# Binder mutations at a modelled interface with an SRPBCC family protein

The target is an SRPBCC family protein from Levilactobacillus brevis.

Target sequence: MTDQKLFINTVLIPADATRVHATLTNPQNLLKWVPEITAVDPETNVFVITRTRAAINQHEVLTVTSNATTVTYTSREGRLPYQLVFTIVGQASQTLLQETLFVPRNTGLPLTLLSPIAKHALKQNLEMLAILLRRPAMPD

Starting minibinder sequence: SRISPEGARELIQGLIAYRRPWKRENPGSDSPETRSFRRDFRAAFKALVKAAGDNEEDYAEELAADN

This is the structural model for those sequences.
Amino acid sequence: MTDQKLFINTVLIPADATRVHATLTNPQNLLKWVPEITAVDPETNVFVITRTRAAINQHEVLTVTSNATTVTYTSREGRLPYQLVFTIVGQASQTLLQETLFVPRNTGLPLTLLSPIAKHALKQNLEMLAILLRRPAMPD
Amino acid sequence: SRISPEGARELIQGLIAYRRPWKRENPGSDSPETRSFRRDFRAAFKALVKAAGDNEEDYAEELAADN
Repeated sequence: MTDQKLFINTVLIPADATRVHATLTNPQNLLKWVPEITAVDPETNVFVITRTRAAINQHEVLTVTSNATTVTYTSREGRLPYQLVFTIVGQASQTLLQETLFVPRNTGLPLTLLSPIAKHALKQNLEMLAILLRRPAMPD
Repeated sequence: SRISPEGARELIQGLIAYRRPWKRENPGSDSPETRSFRRDFRAAFKALVKAAGDNEEDYAEELAADN
């Protein structure tokens, strides 16, 4: 086992599970709820992500995989490769969304120090996602 | 392996830069969440400054610029 779980975040989203799943499976939507992402450029089977210069992963390559209840972002080519697993649980007209971050062991980064900050940052992004999805769905 | 002083300084810059979005979303709050963030920020900042071989005073201007 080369990856380790750093943390889990949870948010309650006022939208049904189908809408949450569709939003997450399209990484272009990251521009709408992840403030530090400045570009999402699709290539054949991946997405090239650009973040602000202060970010650990200023550039990274993202692959998206999914099944009915999960969406997984797998990031490579950045300073910190990671896997971010979203677990989607519908509860009537709302969704309980769990976000679990996995990173490789022995990254050369002080993960004990960074993990709590990353947990705060990713939780804040989840709150932005909930705000985004509180509005009526866009036609597309 | 251990983080280099240069690597530590890069992480310090990212940490300071992240504080701006936090402050915008949590203005003036003394909630348990805000106190938790301040504690975690301070711990990470101190440890990274030490790893860089710097003094906390070296970053005072940058920290003040986000207020």

All structures and changes in binding described here are computational predictions, not laboratory measurements.

## Round 1

The binder mutation p.Ser1Asn leaves the modelled interface essentially unchanged, so the starting design remains the baseline. Ser1, in the binder's N-terminal loop, only grazes target Gly108, and asparagine finds no lasting partner. Exchanging one small polar side chain for another probably matters little at so peripheral a site.

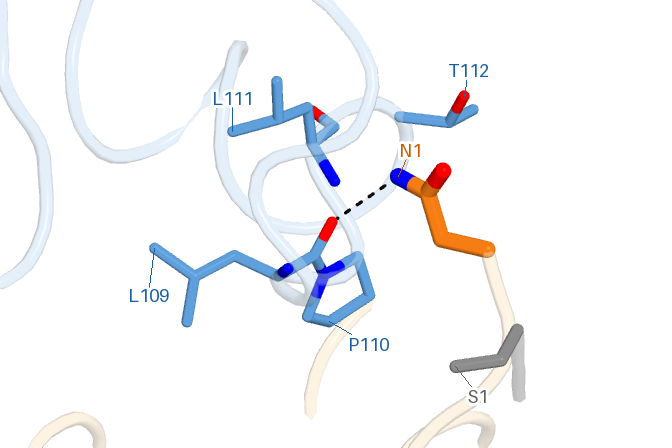
Binder p.Ser1Asn, with the old binder superposed on the new pose, showing the old side chain in gray, the new one in orange and target Leu109, Pro110, Leu111 and Thr112 in blue. These views use one predicted model apiece and draw its polar contacts as dashes; the text counts only contacts that most of the models share.

## Round 2

With p.Ile3Met + p.Ala47Phe, the modelled interface deteriorates. In the baseline, binder loop residue Ile3 rests on target Pro110, and Ala47 in binder helix 2 lies against target Leu113. The variant cannot be placed reliably, so its contacts are unknown. Flexible methionine may fit the proline less well, or phenylalanine may crowd the leucine.

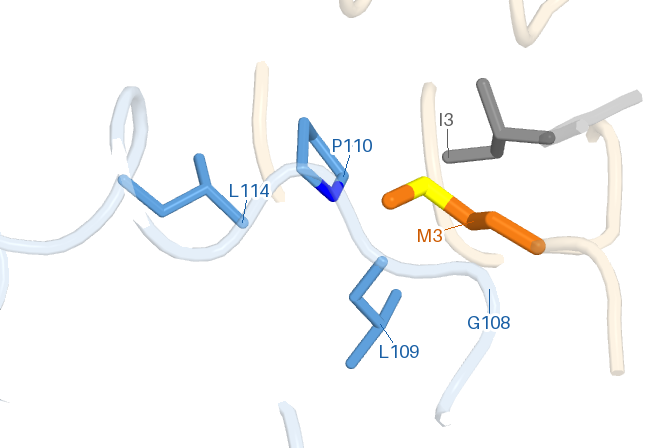
Binder p.Ile3Met beside target Gly108, Leu109, Pro110 and Leu114.

## Round 3

The modelled interface deteriorates under p.Tyr18Phe + p.Leu48Pro. Tyr18, in binder helix 1, contacts target Ile117 and Ala121 and hydrogen-bonds to target Gln124, while binder Leu48 brushes target Pro110. No dependable pose emerges for the variant. Phenylalanine lacks the tyrosine hydroxyl, but a proline that distorts helix 2 could account for the result on its own.

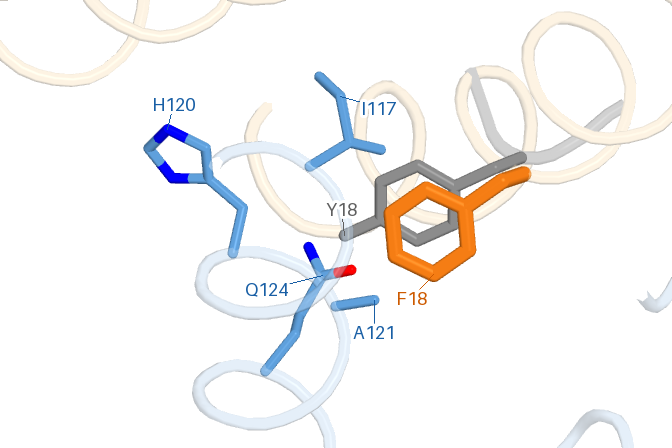
Binder p.Tyr18Phe, superposed on the earlier design's pose, with target Ile117, His120, Ala121 and Gln124.

## Round 4

Introducing p.Ser1His + p.Phe37Asp makes the modelled interface deteriorate. Binder Ser1 hardly engages the target, whereas Phe37, in binder helix 2, leans on target His120. Replacing that aromatic ring with a short, charged side chain is a plausible cause, although the mutations are not separated and the variant's position is uncertain.

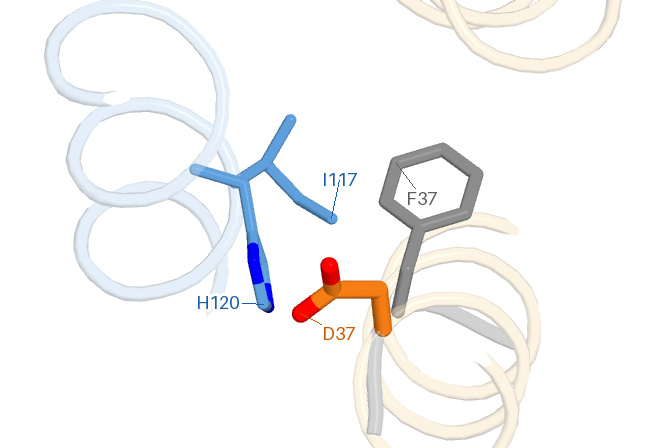
Binder p.Phe37Asp, overlaid on the earlier design's pose, with target Ile117 and His120.

## Round 5

On its own, p.Leu11Phe causes the modelled interface to deteriorate. Leu11, in binder helix 1, nestles among target Leu109, Pro110 and Leu114. With phenylalanine there, the prediction yields no trustworthy arrangement. Both side chains are hydrophobic, which suggests that this patch selects for shape and accommodates leucine more readily than a broad, rigid ring.

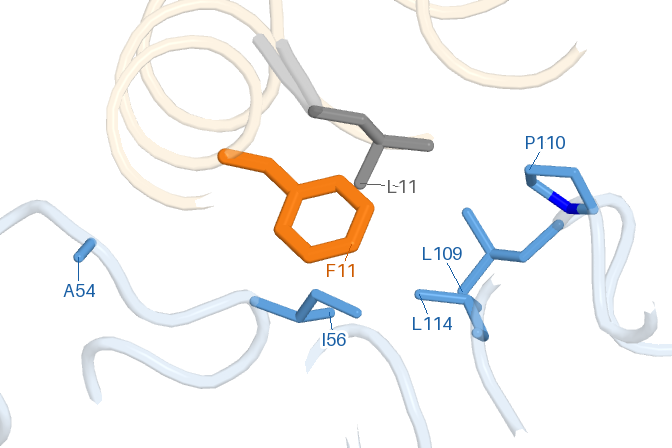
Binder p.Leu11Phe among target Ala54, Ile56, Leu109, Pro110 and Leu114.

## Round 6

For p.Tyr18Ala + p.Phe37Trp, the modelled interface deteriorates. The first mutation removes the binder ring that meets target Ile117, Ala121 and Gln124, and the second enlarges the ring facing target His120. The new contacts cannot be read with confidence, so lost packing at one site cannot be distinguished from crowding at the other.

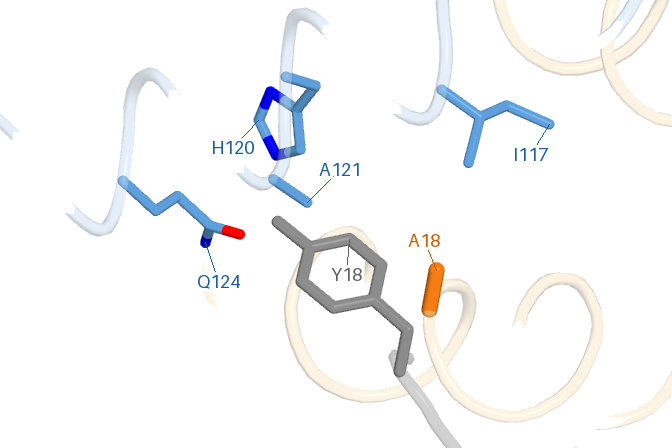
Binder p.Tyr18Ala with target Ile117, His120, Ala121 and Gln124.

## Round 7

The modelled interface deteriorates with p.Phe41Ile. Phe41, in binder helix 2, makes only glancing contact with target Ile117, and the variant has no well-defined placement. So slight a contact does not explain the loss, though the ring may help support the binder's own helices.

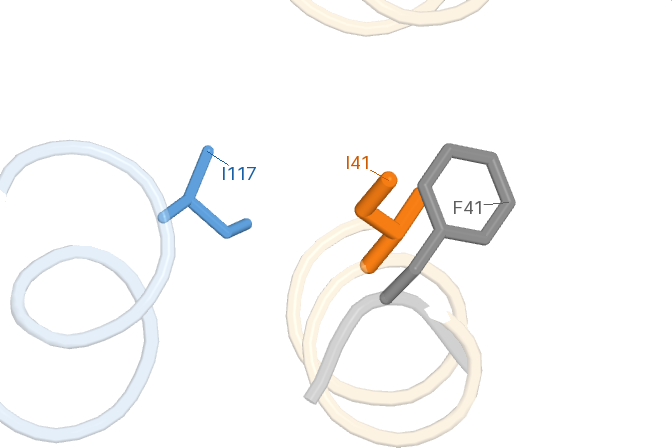
Binder p.Phe41Ile next to target Ile117.

## Round 8

When the binder carries p.Gly14Ala + p.Ala47Asp, the modelled interface deteriorates. Gly14 in its first helix just reaches target Ala54, and Ala47 in its second sits against target Leu113. The variant's pose is unresolved. Burying a carboxylate against leucine would be costly, making aspartate the likelier culprit, but neither mutation is tested alone.

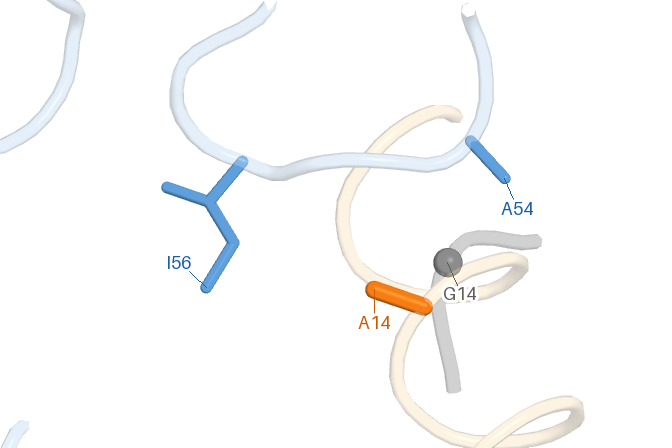
Binder p.Gly14Ala near target Ala54 and Ile56.

## Round 9

Under p.Leu15Phe + p.Leu48Met, the modelled interface deteriorates. Leu15, in binder helix 1, presses against target Ile117, while binder Leu48 skims target Pro110. Both replacements remain nonpolar, yet the complex is no longer predicted with confidence. An aromatic ring may be too bulky at position 15, although a contribution from methionine cannot be excluded.

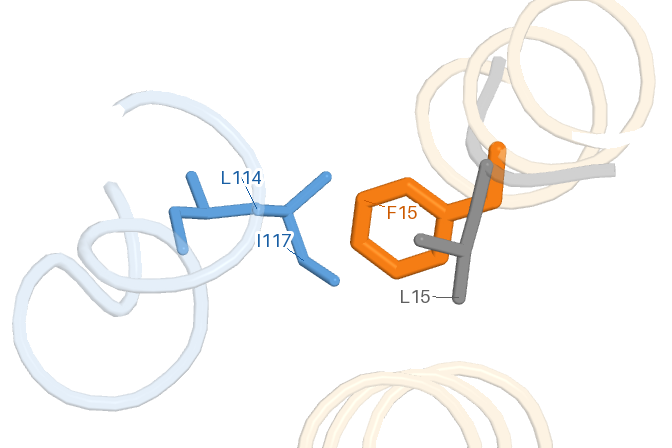
Binder p.Leu15Phe with target Leu114 and Ile117.

## Round 10

The pair p.Ala44Ser + p.Leu48Pro makes the modelled interface deteriorate. Both sites lie in binder helix 2, with Ala44 lightly touching target Leu113 and Ile117, and Leu48 at the edge of target Pro110. No reliable new contacts are available. Serine brings a hydroxyl into nonpolar surroundings and proline interrupts helical hydrogen bonding, so either could be responsible.

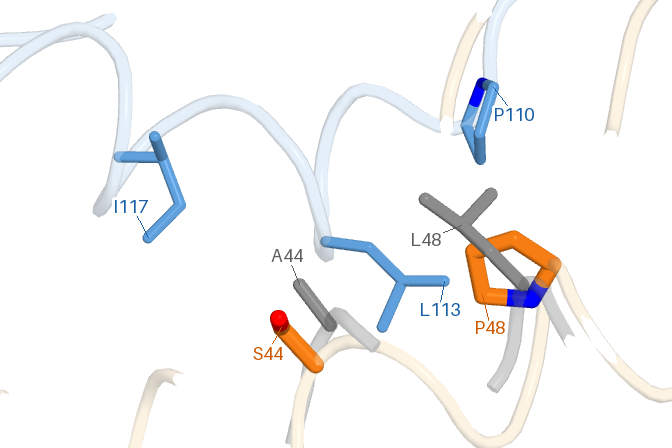
Binder p.Ala44Ser + p.Leu48Pro, superposed on the earlier design's pose, with target Pro110, Leu113 and Ile117.

## Round 11

With p.Tyr18Pro alone, the modelled interface deteriorates. The binder gives up the side chain that reaches target Ile117, Ala121 and Gln124, and its placement becomes uncertain. Because proline also lacks the backbone hydrogen-bond donor that helix 1 needs, the result may reflect a disturbed helix more than a need for tyrosine.

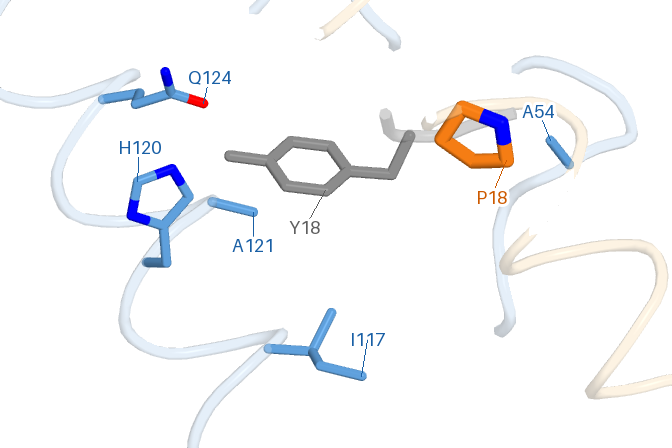
Binder p.Tyr18Pro with target Ala54, Ile117, His120, Ala121 and Gln124.

## Round 12

The modelled interface deteriorates after p.Ala44Val, and the starting design is still the baseline. Binder Ala44 lies just within reach of target Leu113 and Ile117, but adding nonpolar bulk produces no credible pose. Valine branches close to the backbone and favors helices less than alanine, so it may fit this part of helix 2 poorly.

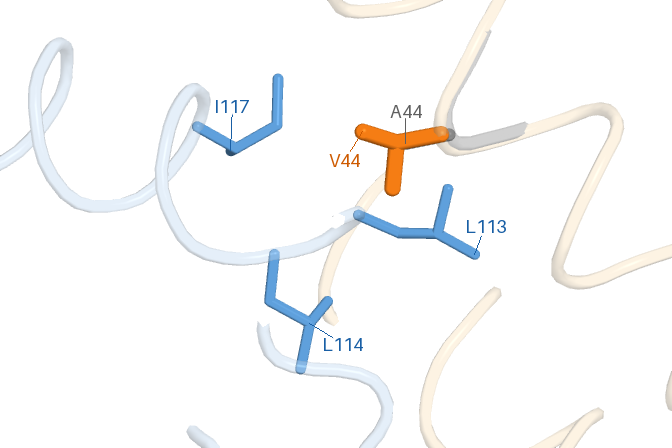
Binder p.Ala44Val, overlaid on the earlier design's pose, with target Leu113, Leu114 and Ile117.

## Round 13

With p.Gly14Val, the modelled interface improves greatly, and this variant becomes the baseline. Glycine in binder helix 1 offers almost nothing to target Ala54, whereas valine settles against both Ala54 and Ala55 in that target loop. The added side chain probably fills a gap, extending the nonpolar surface formed by binder Leu11 and Leu15. As the only mutation, it can be credited with the gain.

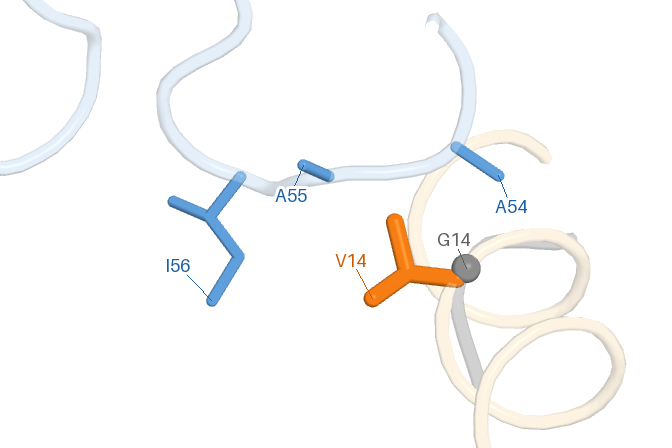
Binder p.Gly14Val beside target Ala54, Ala55 and Ile56.

## Round 14

Adding p.Trp22Tyr + p.Leu48Tyr to the Val14 baseline makes the modelled interface deteriorate sharply. In binder helix 1, Trp22 lies against target Gln124, while its replacement meets target His120 and hydrogen-bonds to that residue's backbone. Binder Leu48, which in this baseline contacts target Leu113, gives way to a tyrosine spanning target Pro110, Leu113 and Leu114.

Elsewhere, binder Pro21 gains target Gln124 and binder Phe37 gains target Ile117, but binder Ala44 loses target Leu113. The contacts do not clearly explain so large a decline, though they hint that the helices sit differently.

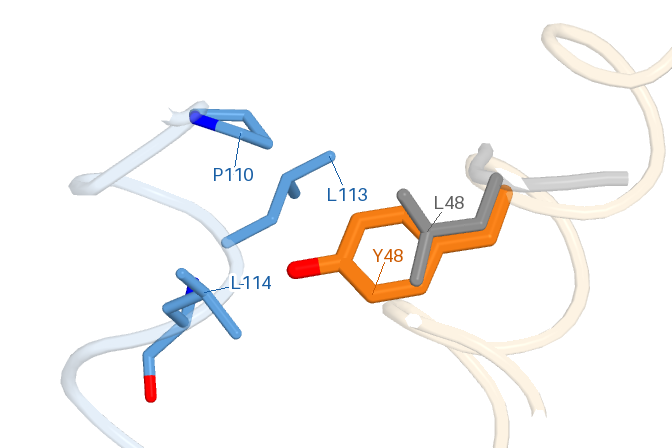
Binder p.Leu48Tyr with target Pro110, Leu113 and Leu114.

## Round 15

The modelled interface deteriorates markedly with p.Tyr18Phe + p.Ala44Leu. At binder position 18, phenylalanine keeps the contact that tyrosine makes with target Ala121. At position 44, leucine extends beyond target Leu113 to target Leu114 and Ile117, and binder Phe37 also reaches Ile117. However, binder Leu11 loses target Pro110 and Leu114, and binder Ala47 loses target Leu113. The larger residue at 44 may act as a wedge that displaces existing packing, although its effect is not isolated.

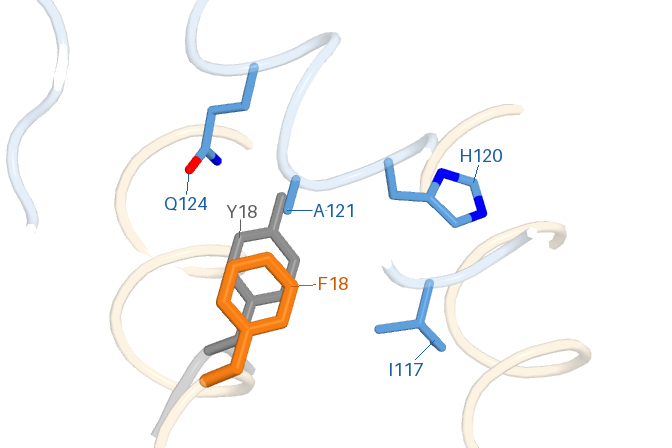
Binder p.Tyr18Phe near target Ile117, His120, Ala121 and Gln124.

## Round 16

Under p.Arg2Asp + p.Pro21Arg, the modelled interface improves substantially, and both mutations join Val14 in the baseline. Binder loop position 2 has no persistent target contact before or after. Pro21 in binder helix 1 has none either, but Arg21 lies along target Pro35, forms a salt bridge with target Glu36 and hydrogen-bonds to target Asn125. Binder Tyr18 and Trp22 also gain contact with target His120.

Arginine's reach and positive charge suit this polar region, and removing proline may regularize the helix. Position 21 is thus the likelier source of the gain, though the charge reversal at position 2 may contribute.

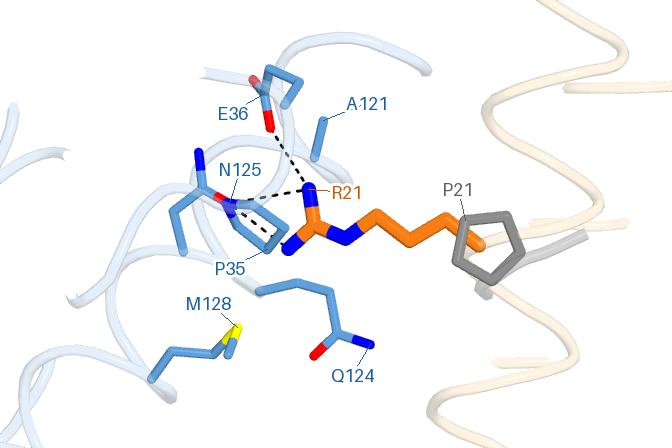
Binder p.Pro21Arg with target Pro35, Glu36, Ala121, Gln124, Asn125 and Met128.

## Round 17

After p.Ser1Met + p.Tyr18Phe, the modelled interface is about the same, and neither mutation is kept. Binder Ser1 only skirts target Gly108, Leu109 and Pro110, whereas methionine rests on target Pro110 and Leu113. Binder Phe18 retains tyrosine's packing with target His120 and Ala121, but loses the hydrogen bonds to their backbone and the contact with target Ile117.

The two effects may cancel, or both may be small. Tolerance of Phe18 here points toward Leu44 as the problem in round 15, although the baselines differ.

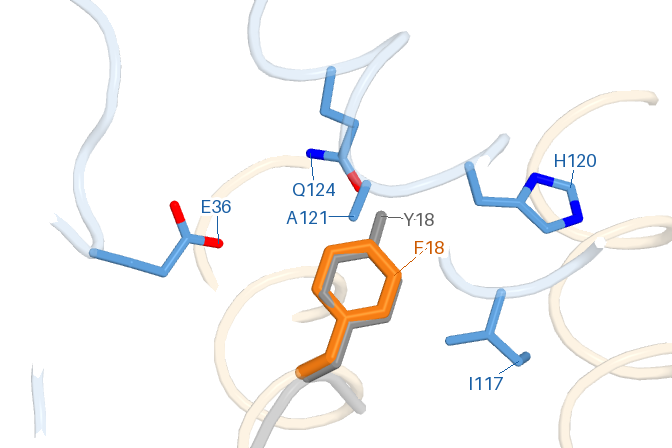
Binder p.Tyr18Phe with target Glu36, Ile117, His120, Ala121 and Gln124.

## Round 18

The modelled interface improves with p.Gly7Glu + p.Tyr18Ala, and both mutations are carried forward. Gly7 in binder helix 1 has no stable target partner, while glutamate forms a salt bridge with target loop residue Arg79. Binder Ala18 gives up tyrosine's packing and hydrogen bonds and merely grazes target Ile117. Meanwhile, binder Ser1 settles onto target Pro110, and binder Arg21 adds contact with target Gln124.

The new charge pair may outweigh the lost ring, or alanine may leave more room for Arg21 while preserving the helix. Their shares are unknown, but tyrosine appears dispensable in this background.

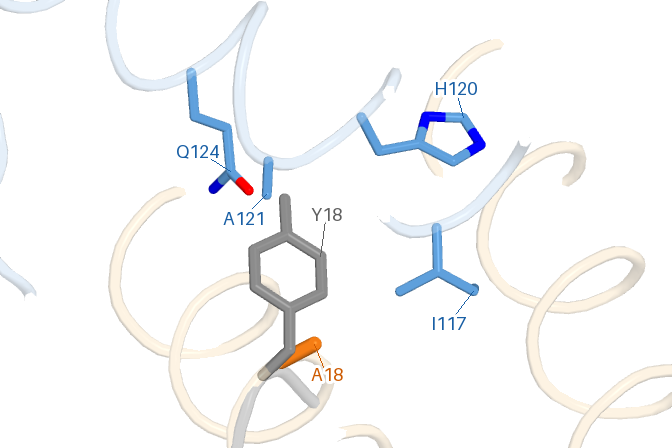
Binder p.Tyr18Ala beside target Ile117, His120, Ala121 and Gln124.

## Final design and predicted preferences

The best design in the series carries p.Arg2Asp + p.Gly7Glu + p.Gly14Val + p.Tyr18Ala + p.Pro21Arg. Its modelled interface is greatly improved over the start and is predicted with confidence.

Final sequence: SDISPEEARELIQVLIAARRRWKRENPGSDSPETRSFRRDFRAAFKALVKAAGDNEEDYAEELAADN

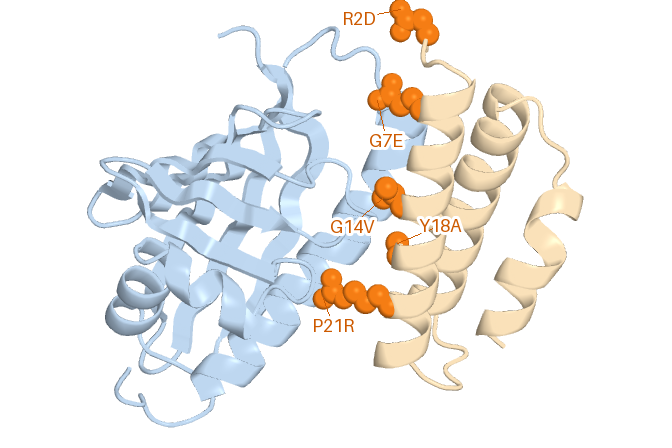
The whole final complex, with the target in pale blue, the binder in pale orange and side chains that differ from the start as orange spheres.

The predictions favor an aliphatic face on binder helix 1. Leu11 meets target Ile56, Leu109, Pro110 and Leu114, Val14 covers target Ala54, Ala55 and Ile56, and Leu15 rests on target Ile117. Valine at 14 has the clearest support, since it improves the modelled interface by itself. Nearby, binder Ser1 and Ile3 lie against target Pro110, and the small Ala44 and Ala47 of binder helix 2 sit against target Leu113.

Around this nonpolar center, the predictions favor complementary charges, with binder Glu7 facing target Arg79, and binder Arg21 reaching target Glu36 and Asn125, although each arrives with a second mutation. Aromatic and acidic side chains engage the target's helical surface: binder Trp22, Phe37 and Asp40 surround target His120, and binder Glu25 hydrogen-bonds to target Gln124. Position 18 need not be aromatic once these residues are in place.

The predictions disfavor phenylalanine at binder position 11, isoleucine at 41, valine at 44 and proline at 18. Paired mutations also argue, less directly, against leucine at 44, bulk or charge at 47, proline at 48, and replacing Leu15, Trp22 or Phe37. Overall, they favor filling gaps and pairing charges while keeping side chains compact where the binder already lies close to the target.